Client: Which surface does my binder cover? The target comes from a potassium channel family protein of Cyanophyceae, and the binder is a 64-residue minibinder.

Target sequence: MYVLIGGGGLVGLSLSQKLLELGHTVAVIDIDPNACRYAREKIGAMAFEGSAVSTEVLLEAGIRKANSLVAALRSDALNLAMVTLAKHYGVPHIISRMRHPDFAEPLRLAGVTIAKFSASLLSAATKELALRIPASNNTS

Starting binder sequence: MSRRRRLRRRYRRIARRYFRLAQRYVVSLAEQGLSEEEFSRRVHDFFRRFYRSYGRELFEAFEA

Structure prediction before any mutation:
Amino acid sequence: MYVLIGGGGLVGLSLSQKLLELGHTVAVIDIDPNACRYAREKIGAMAFEGSAVSTEVLLEAGIRKANSLVAALRSDALNLAMVTLAKHYGVPHIISRMRHPDFAEPLRLAGVTIAKFSASLLSAATKELALRIPASNNTS
Amino acid sequence: MSRRRRLRRRYRRIARRYFRLAQRYVVSLAEQGLSEEEFSRRVHDFFRRFYRSYGRELFEAFEA
Repeated sequence: MYVLIGGGGLVGLSLSQKLLELGHTVAVIDIDPNACRYAREKIGAMAFEGSAVSTEVLLEAGIRKANSLVAALRSDALNLAMVTLAKHYGVPHIISRMRHPDFAEPLRLAGVTIAKFSASLLSAATKELALRIPASNNTS
Repeated sequence: MSRRRRLRRRYRRIARRYFRLAQRYVVSLAEQGLSEEEFSRRVHDFFRRFYRSYGRELFEAFEA
């Protein structure tokens, strides 16, 4: 599946590594060219240099083709914006980091899975995006 | 229909309306090419005021 990750910090890159190991296709969006270079060269993910809340960057990264999106930015407001844009573009599975509880209701209204801490984000994203959910069995 | 089921339907209508307003606003901001810092400030200010209104409307709906 194609997974789009907003933010190439430690959590976003750790998640990218795990998802690639599970056989997903992964792209990272970050404004920092060093983060993008690390994602490409050390992790093996695709990377798009730019703002994760820019419609131009999101479209260039193929958000309309994304099966899943993970908002892993450090700003709760930017994560909420990215998630809102993902819903707008019809991404079916959306996971967001959250640091401050004030953002819990806005994120729930967006219909996303919320992860409050870095370890929770990795665990929740891995569970949500695990390769092939057993209820969908194409060998039957 | 039970009272609990009617309250859930009302909640969903209010929540959906506020989500659509928020979505329209965020999409319009994303098309303006703002810096991430300015984008974050505007989103924070909008959602602070917006969810205050949303909370008030929910409170009033459940008191009726």

Consultant: It covers a largely helical face of the target. The binder's first helix lies against A81, T84, L85, K87 and H88, while its second runs from I31 and S51, across A77, L78 and L80, to E105, P106 and L109. All structures and outcomes here are computed, not measured. Each trial is compared with the parent sequence, meaning the best design so far.

Client: The binder's E36 touches the target's I31, S51 and L78 and hydrogen bonds to S51. What does E to D at position 36 do to binding?

Consultant: Predicted binding holds steady, so the parent sequence stays. The shorter aspartate lets go of I31 but keeps L78 and the bond to S51, which may be enough.

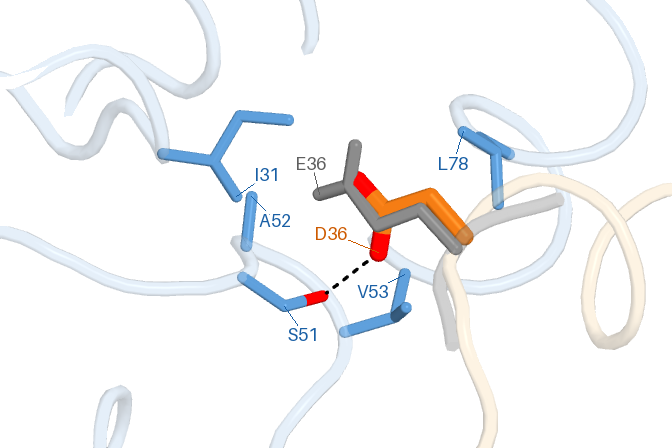
E to D at position 36 near I31, S51 and L78, with the old side chain gray, the new one orange and target residues blue. These views use one predicted model apiece and draw its polar contacts as dashes; the text goes by what most predictions agree on, which may be fewer bonds.

Client: The binder's Y51 rests on the target's P106 and L109. Should Y to F at position 51 keep, gain or lose binding?

Consultant: It is likely to keep it, and we retain tyrosine. Phenylalanine stays on P106, while the binder's F50 picks up L109. The hydroxyl appears dispensable.

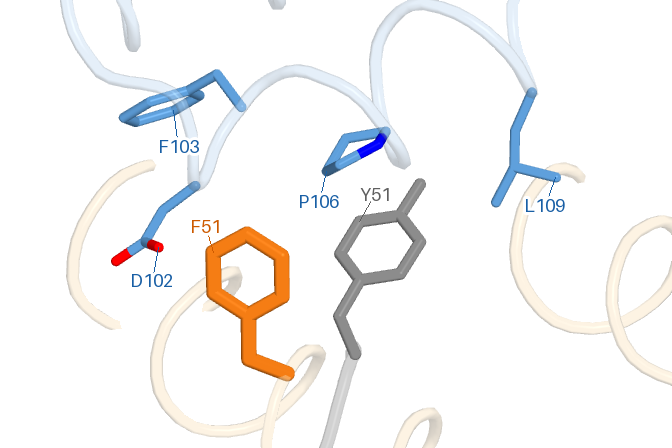
Y to F at position 51, beside the target's F103, P106 and L109.

Client: The binder's Q23 lies against the target's T84 and H88. What does Q to E at position 23 do to the strength of the complex?

Consultant: It is predicted to strengthen it, so this becomes the parent sequence. Glutamate gives up T84 but hydrogen bonds to H88, plausibly because a carboxylate is a good acceptor for a histidine NH. The binder's A30 also gains a backbone bond with the target's T55, and E31 settles against T55, while Y11 loses its bond to the target's E105.

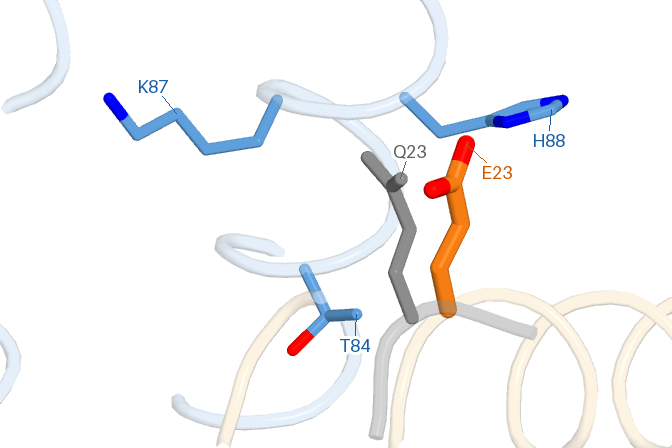
Q to E at position 23, with the target's T84, K87 and H88.

Client: In this parent sequence, the binder's Y51 has no steady target contact. If you tried Y to H at position 51, what would you anticipate?

Consultant: A decline in predicted binding, so tyrosine stays. Histidine reaches the target's P106 and nearby binder aromatics gain contacts, but A30 and E31 lose hold of the target's T55. A smaller, more polar ring may seat the binder differently.

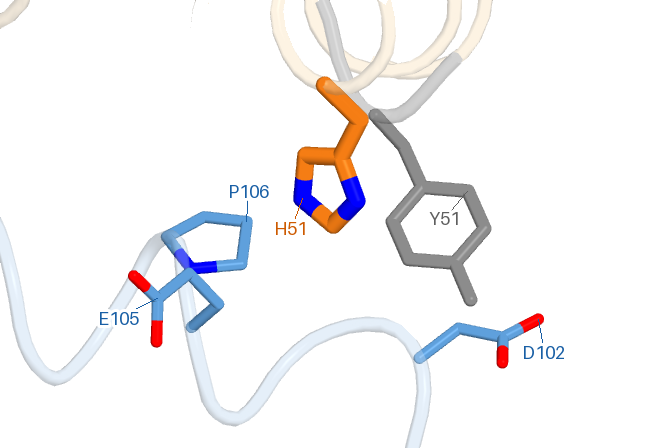
Y to H at position 51, near the target's D102, E105 and P106.

Client: The binder's Y18 touches the target's L80 and hydrogen bonds to T84. With Y to W at position 18, is binding tightened or loosened?

Consultant: Loosened, by the look of the prediction, and the edit is dropped. No reliable pose emerges, so the new contacts are unknown. Tryptophan is bulkier and lacks the hydroxyl, and either could matter.

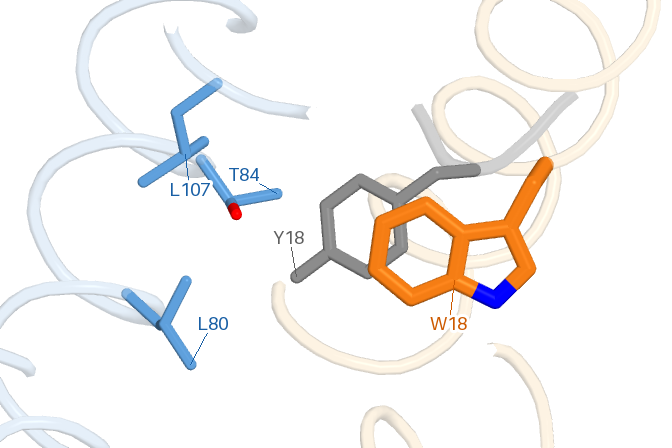
Y to W at position 18, with the target's L80, T84 and L107.

Client: The binder's A30 sits against the target's T55 and L85, bonded backbone to backbone with T55. Is the design a worse binder than the parent sequence after A to I at position 30?

Consultant: Yes, it is predicted to bind far worse, so alanine stays. The modelled arrangement is too uncertain to read, but backbones this close probably leave little room for a branched side chain.

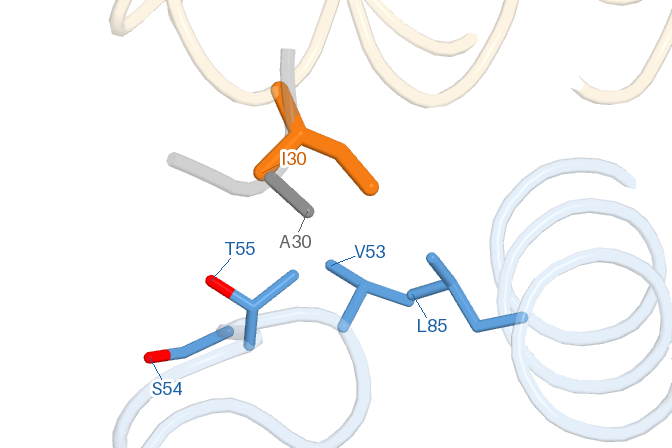
A to I at position 30, beside the target's S54, T55 and L85.

Client: The binder's Y54 only grazes the target's E105. What does Y to L at position 54 do to binding?

Consultant: It weakens predicted binding, and we keep tyrosine. Leucine just brushes the target's L109, while the binder's Y11 gains contacts with E105 and R108, and A15 with L109. Those changes do not explain the loss.

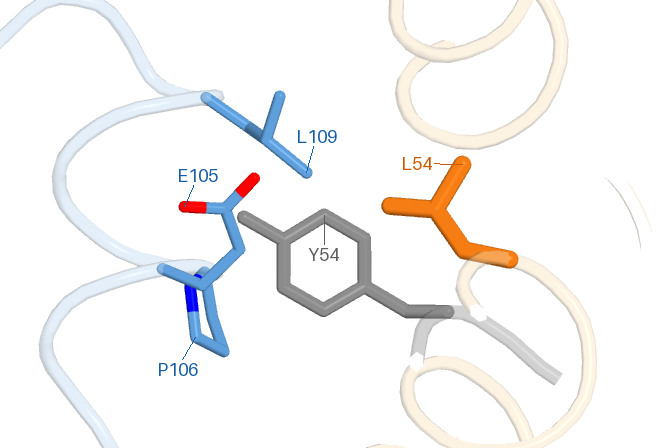
Y to L at position 54, with the target's E105, P106 and L109.

Client: The binder's S40 hydrogen bonds to the target's S75 and touches L78. Would you expect S to M at position 40 to keep, gain or lose binding?

Consultant: It is likely to lose binding, so serine remains. The complex cannot be modelled with confidence. Methionine has no hydroxyl for S75, and its length may crowd the site.

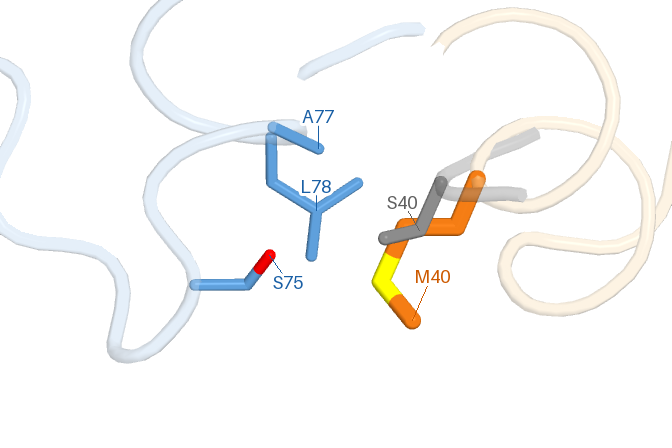
S to M at position 40, near the target's S75, A77 and L78.

Client: Back to the binder's Y51, still without a steady contact. What does Y to A at position 51 do to the strength of the complex?

Consultant: It weakens it in the prediction, and is set aside. Alanine finds no lasting partner either, though the binder's F47, F50 and Y54 gain contacts. Since phenylalanine is tolerated while histidine and alanine are not, a large, mostly nonpolar ring may help support this end of the binder.

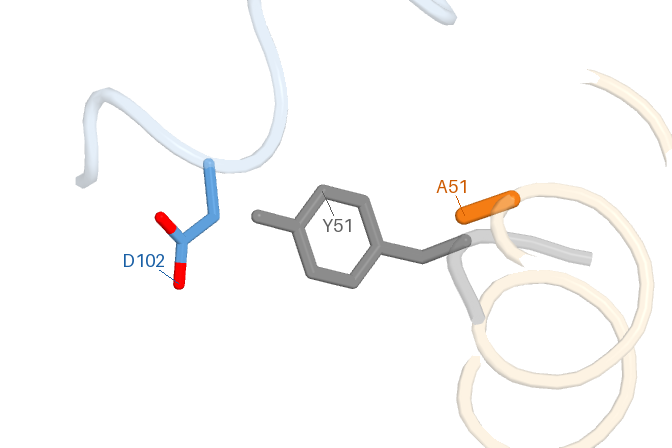
Y to A at position 51, with the target's D102.

Client: The binder's G55 makes no consistent contact with the target. What would you anticipate from G to L at position 55?

Consultant: An improvement in predicted binding, and it is carried forward. Leucine makes no consistent contact here either, and the binder's E31 leaves the target's T55, so contacts do not account for the gain. Leucine favors a helix more than glycine does and may steady the binder.

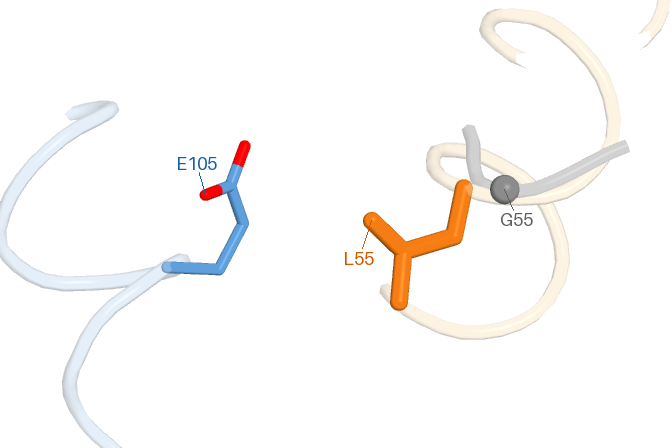
G to L at position 55 near the target's E105, with the old binder laid onto the new pose.

Client: The binder's A15 just brushes the target's L109. Does A to R at position 15 tighten or loosen binding?

Consultant: It is modelled as tighter, so arginine joins the parent sequence. It lies properly against L109, probably using the hydrocarbon stretch of its long side chain to cover a surface that alanine can hardly reach.

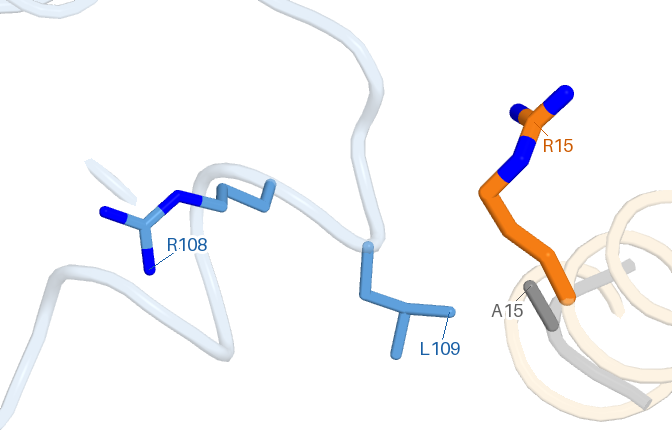
A to R at position 15, with the target's R108 and L109.

Client: The binder's F47 rests on the target's L80. Does F to S at position 47 make a worse binder than the parent sequence?

Consultant: No, it is predicted to bind better, and we adopt it. Serine makes only glancing contact with L80 and F103, which gives no clear reason for the gain. Perhaps removing the ring relieves crowding.

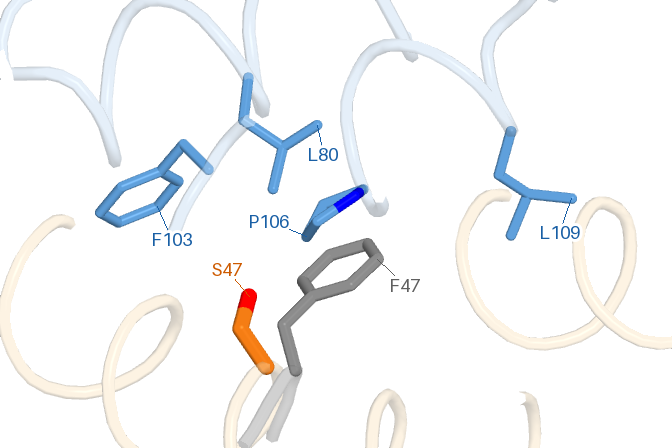
F to S at position 47, among the target's L80, F103, P106 and L109.

Client: The binder's F50 lies on the target's L109. What does F to L at position 50 do to binding?

Consultant: Nothing notable in the prediction, so phenylalanine stays. Leucine scarcely reaches L109, while the binder's Y18 moves onto that residue and F19 comes off it. Neighbors seem able to share the job of covering it.

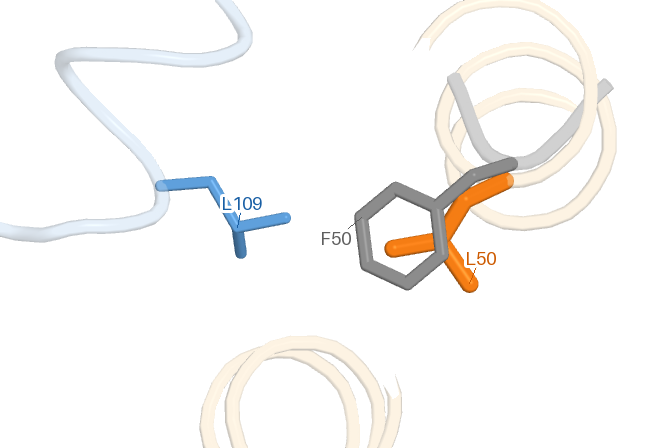
F to L at position 50, beside the target's L109.

Client: The binder's H44 touches the target's F103. Is H to A at position 44 expected to keep, gain or lose binding?

Consultant: Likely to keep it, leaving the parent sequence unchanged. Alanine only skims the target's A77, and the binder's A30 loses its backbone bond with T55. Neither that bond nor the F103 contact seems essential here.

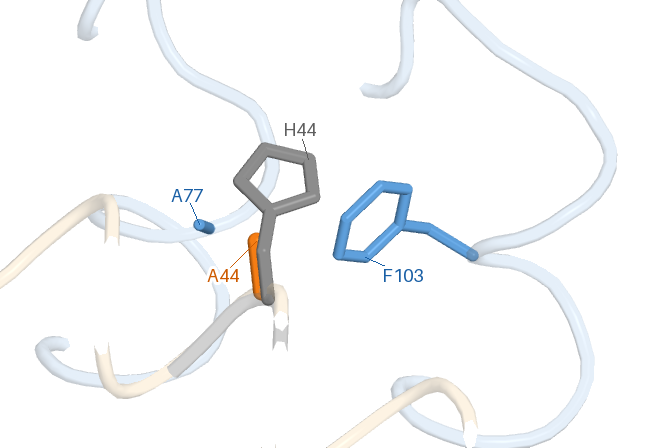
H to A at position 44, with the target's A77 and F103.

Client: The binder's R15 lies against the target's L109. What does R to E at position 15 do to the strength of the complex?

Consultant: It is computed to weaken it, so arginine is retained. Glutamate keeps L109 and forms a salt bridge with the target's R108, and the binder's Y54 gains contacts with E105 and R108. But the new negative charge sits close to E105, and that repulsion may outweigh the gains.

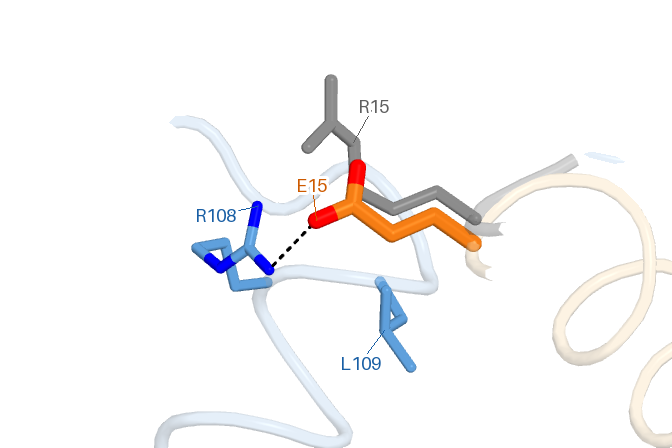
R to E at position 15, near the target's R108 and L109.

Client: The binder's V27 rests against the target's H88. If you tried V to Q at position 27, what would you anticipate?

Consultant: A large decline in predicted binding, so valine stays. Glutamine keeps the contact and even hydrogen bonds to H88, while the binder's A30 loses its backbone bond with T55. That bond is also lost without penalty in the position 44 trial, so the likelier cause is a long polar side chain where a compact nonpolar one fits.

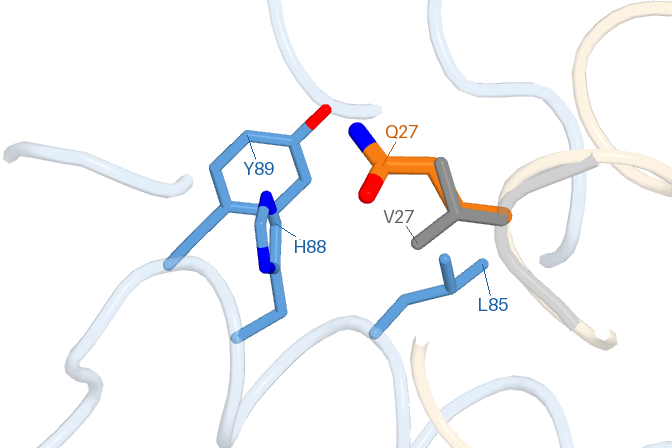
V to Q at position 27, with the target's L85, H88 and Y89.

Client: The binder's V43 touches the target's A77. With V to L at position 43, is binding tightened or loosened?

Consultant: Seemingly neither, going by the prediction, and we keep valine. Leucine reaches A81 as well as A77, but the binder's S40 loses its hydrogen bond to S75. The two changes may cancel.

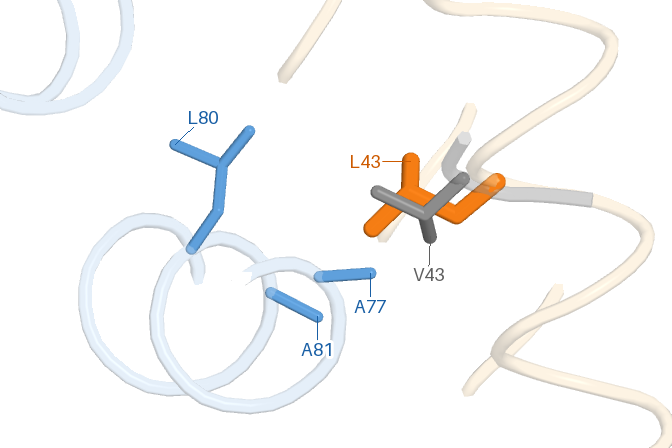
V to L at position 43, beside the target's A77, L80 and A81.

Client: The binder's V26 sits on the target's A81, T84 and L85. After V to F at position 26, is binding worse than in the parent sequence?

Consultant: No, it is predicted to be better, and the edit is kept. The ring covers L80, A81 and T84, apparently filling this mostly nonpolar patch more fully. The binder's V27 takes over L85, Y51 reaches L80, and the backbone of A30 gains a hydrogen bond to T55.

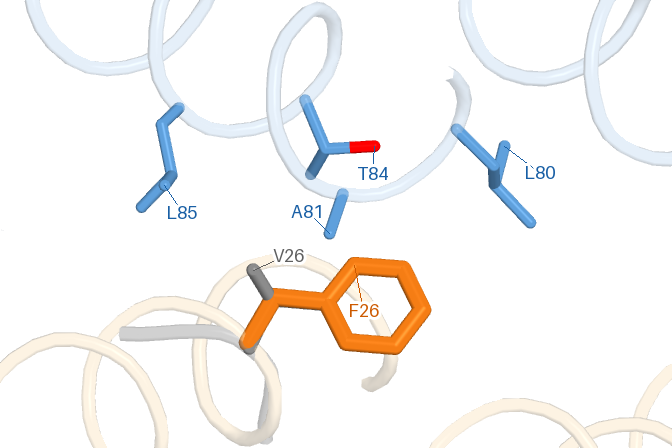
V to F at position 26, with the target's L80, A81, T84 and L85.

Client: The binder's E31 lies against the target's T55. What does E to N at position 31 do to binding?

Consultant: Predicted binding holds steady, so glutamate stays. Asparagine hydrogen bonds to T55 while the binder's A30 loses a bond to the same residue, which looks like an even trade.

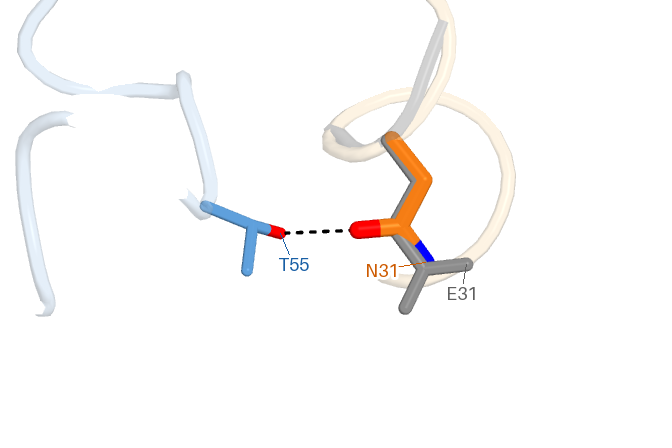
E to N at position 31, beside the target's T55.

Client: Which design comes out best overall?

Consultant: The one carrying Q to E at position 23, G to L at 55, A to R at 15, F to S at 47 and V to F at 26. It is predicted to bind far better than the start, with a confidently modelled interface in which the binder's L55 now touches the target's E105.

Final binder sequence: MSRRRRLRRRYRRIRRRYFRLAERYFVSLAEQGLSEEEFSRRVHDFSRRFYRSYLRELFEAFEA

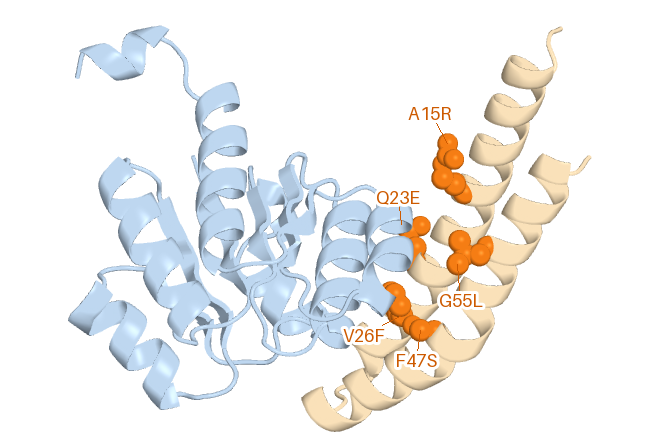
The whole final complex, with the target pale blue, the binder pale orange and side chains that differ from the start as orange spheres.

Client: So what does this target want from a binder?

Consultant: The predictions favor nonpolar cover over the target's L80, A81, T84 and L85, from an aromatic ring at binder position 26 and a compact valine at 27. Beside these, they favor glutamate at 23 to bond with H88, a small residue at 30 against T55, and serine at 40 facing S75. The binder's F19 and F39, never varied, also make broad contact.

Toward the target's P106 and L109, they favor arginine at 15, a large aromatic at 51, tyrosine at 54 and leucine over glycine at 55. Nearby, tyrosine suits 18, and serine beats phenylalanine at 47. Positions 31, 36, 43, 44 and 50 tolerate the replacements tried.

They argue against extra bulk at 18, 30 and 40, glutamine at 27, smaller substitutes such as histidine or alanine at 51 and leucine at 54, and negative charge at 15 near the target's E105. A new hydrogen bond or salt bridge seems to help only when the rest of the side chain suits its surroundings.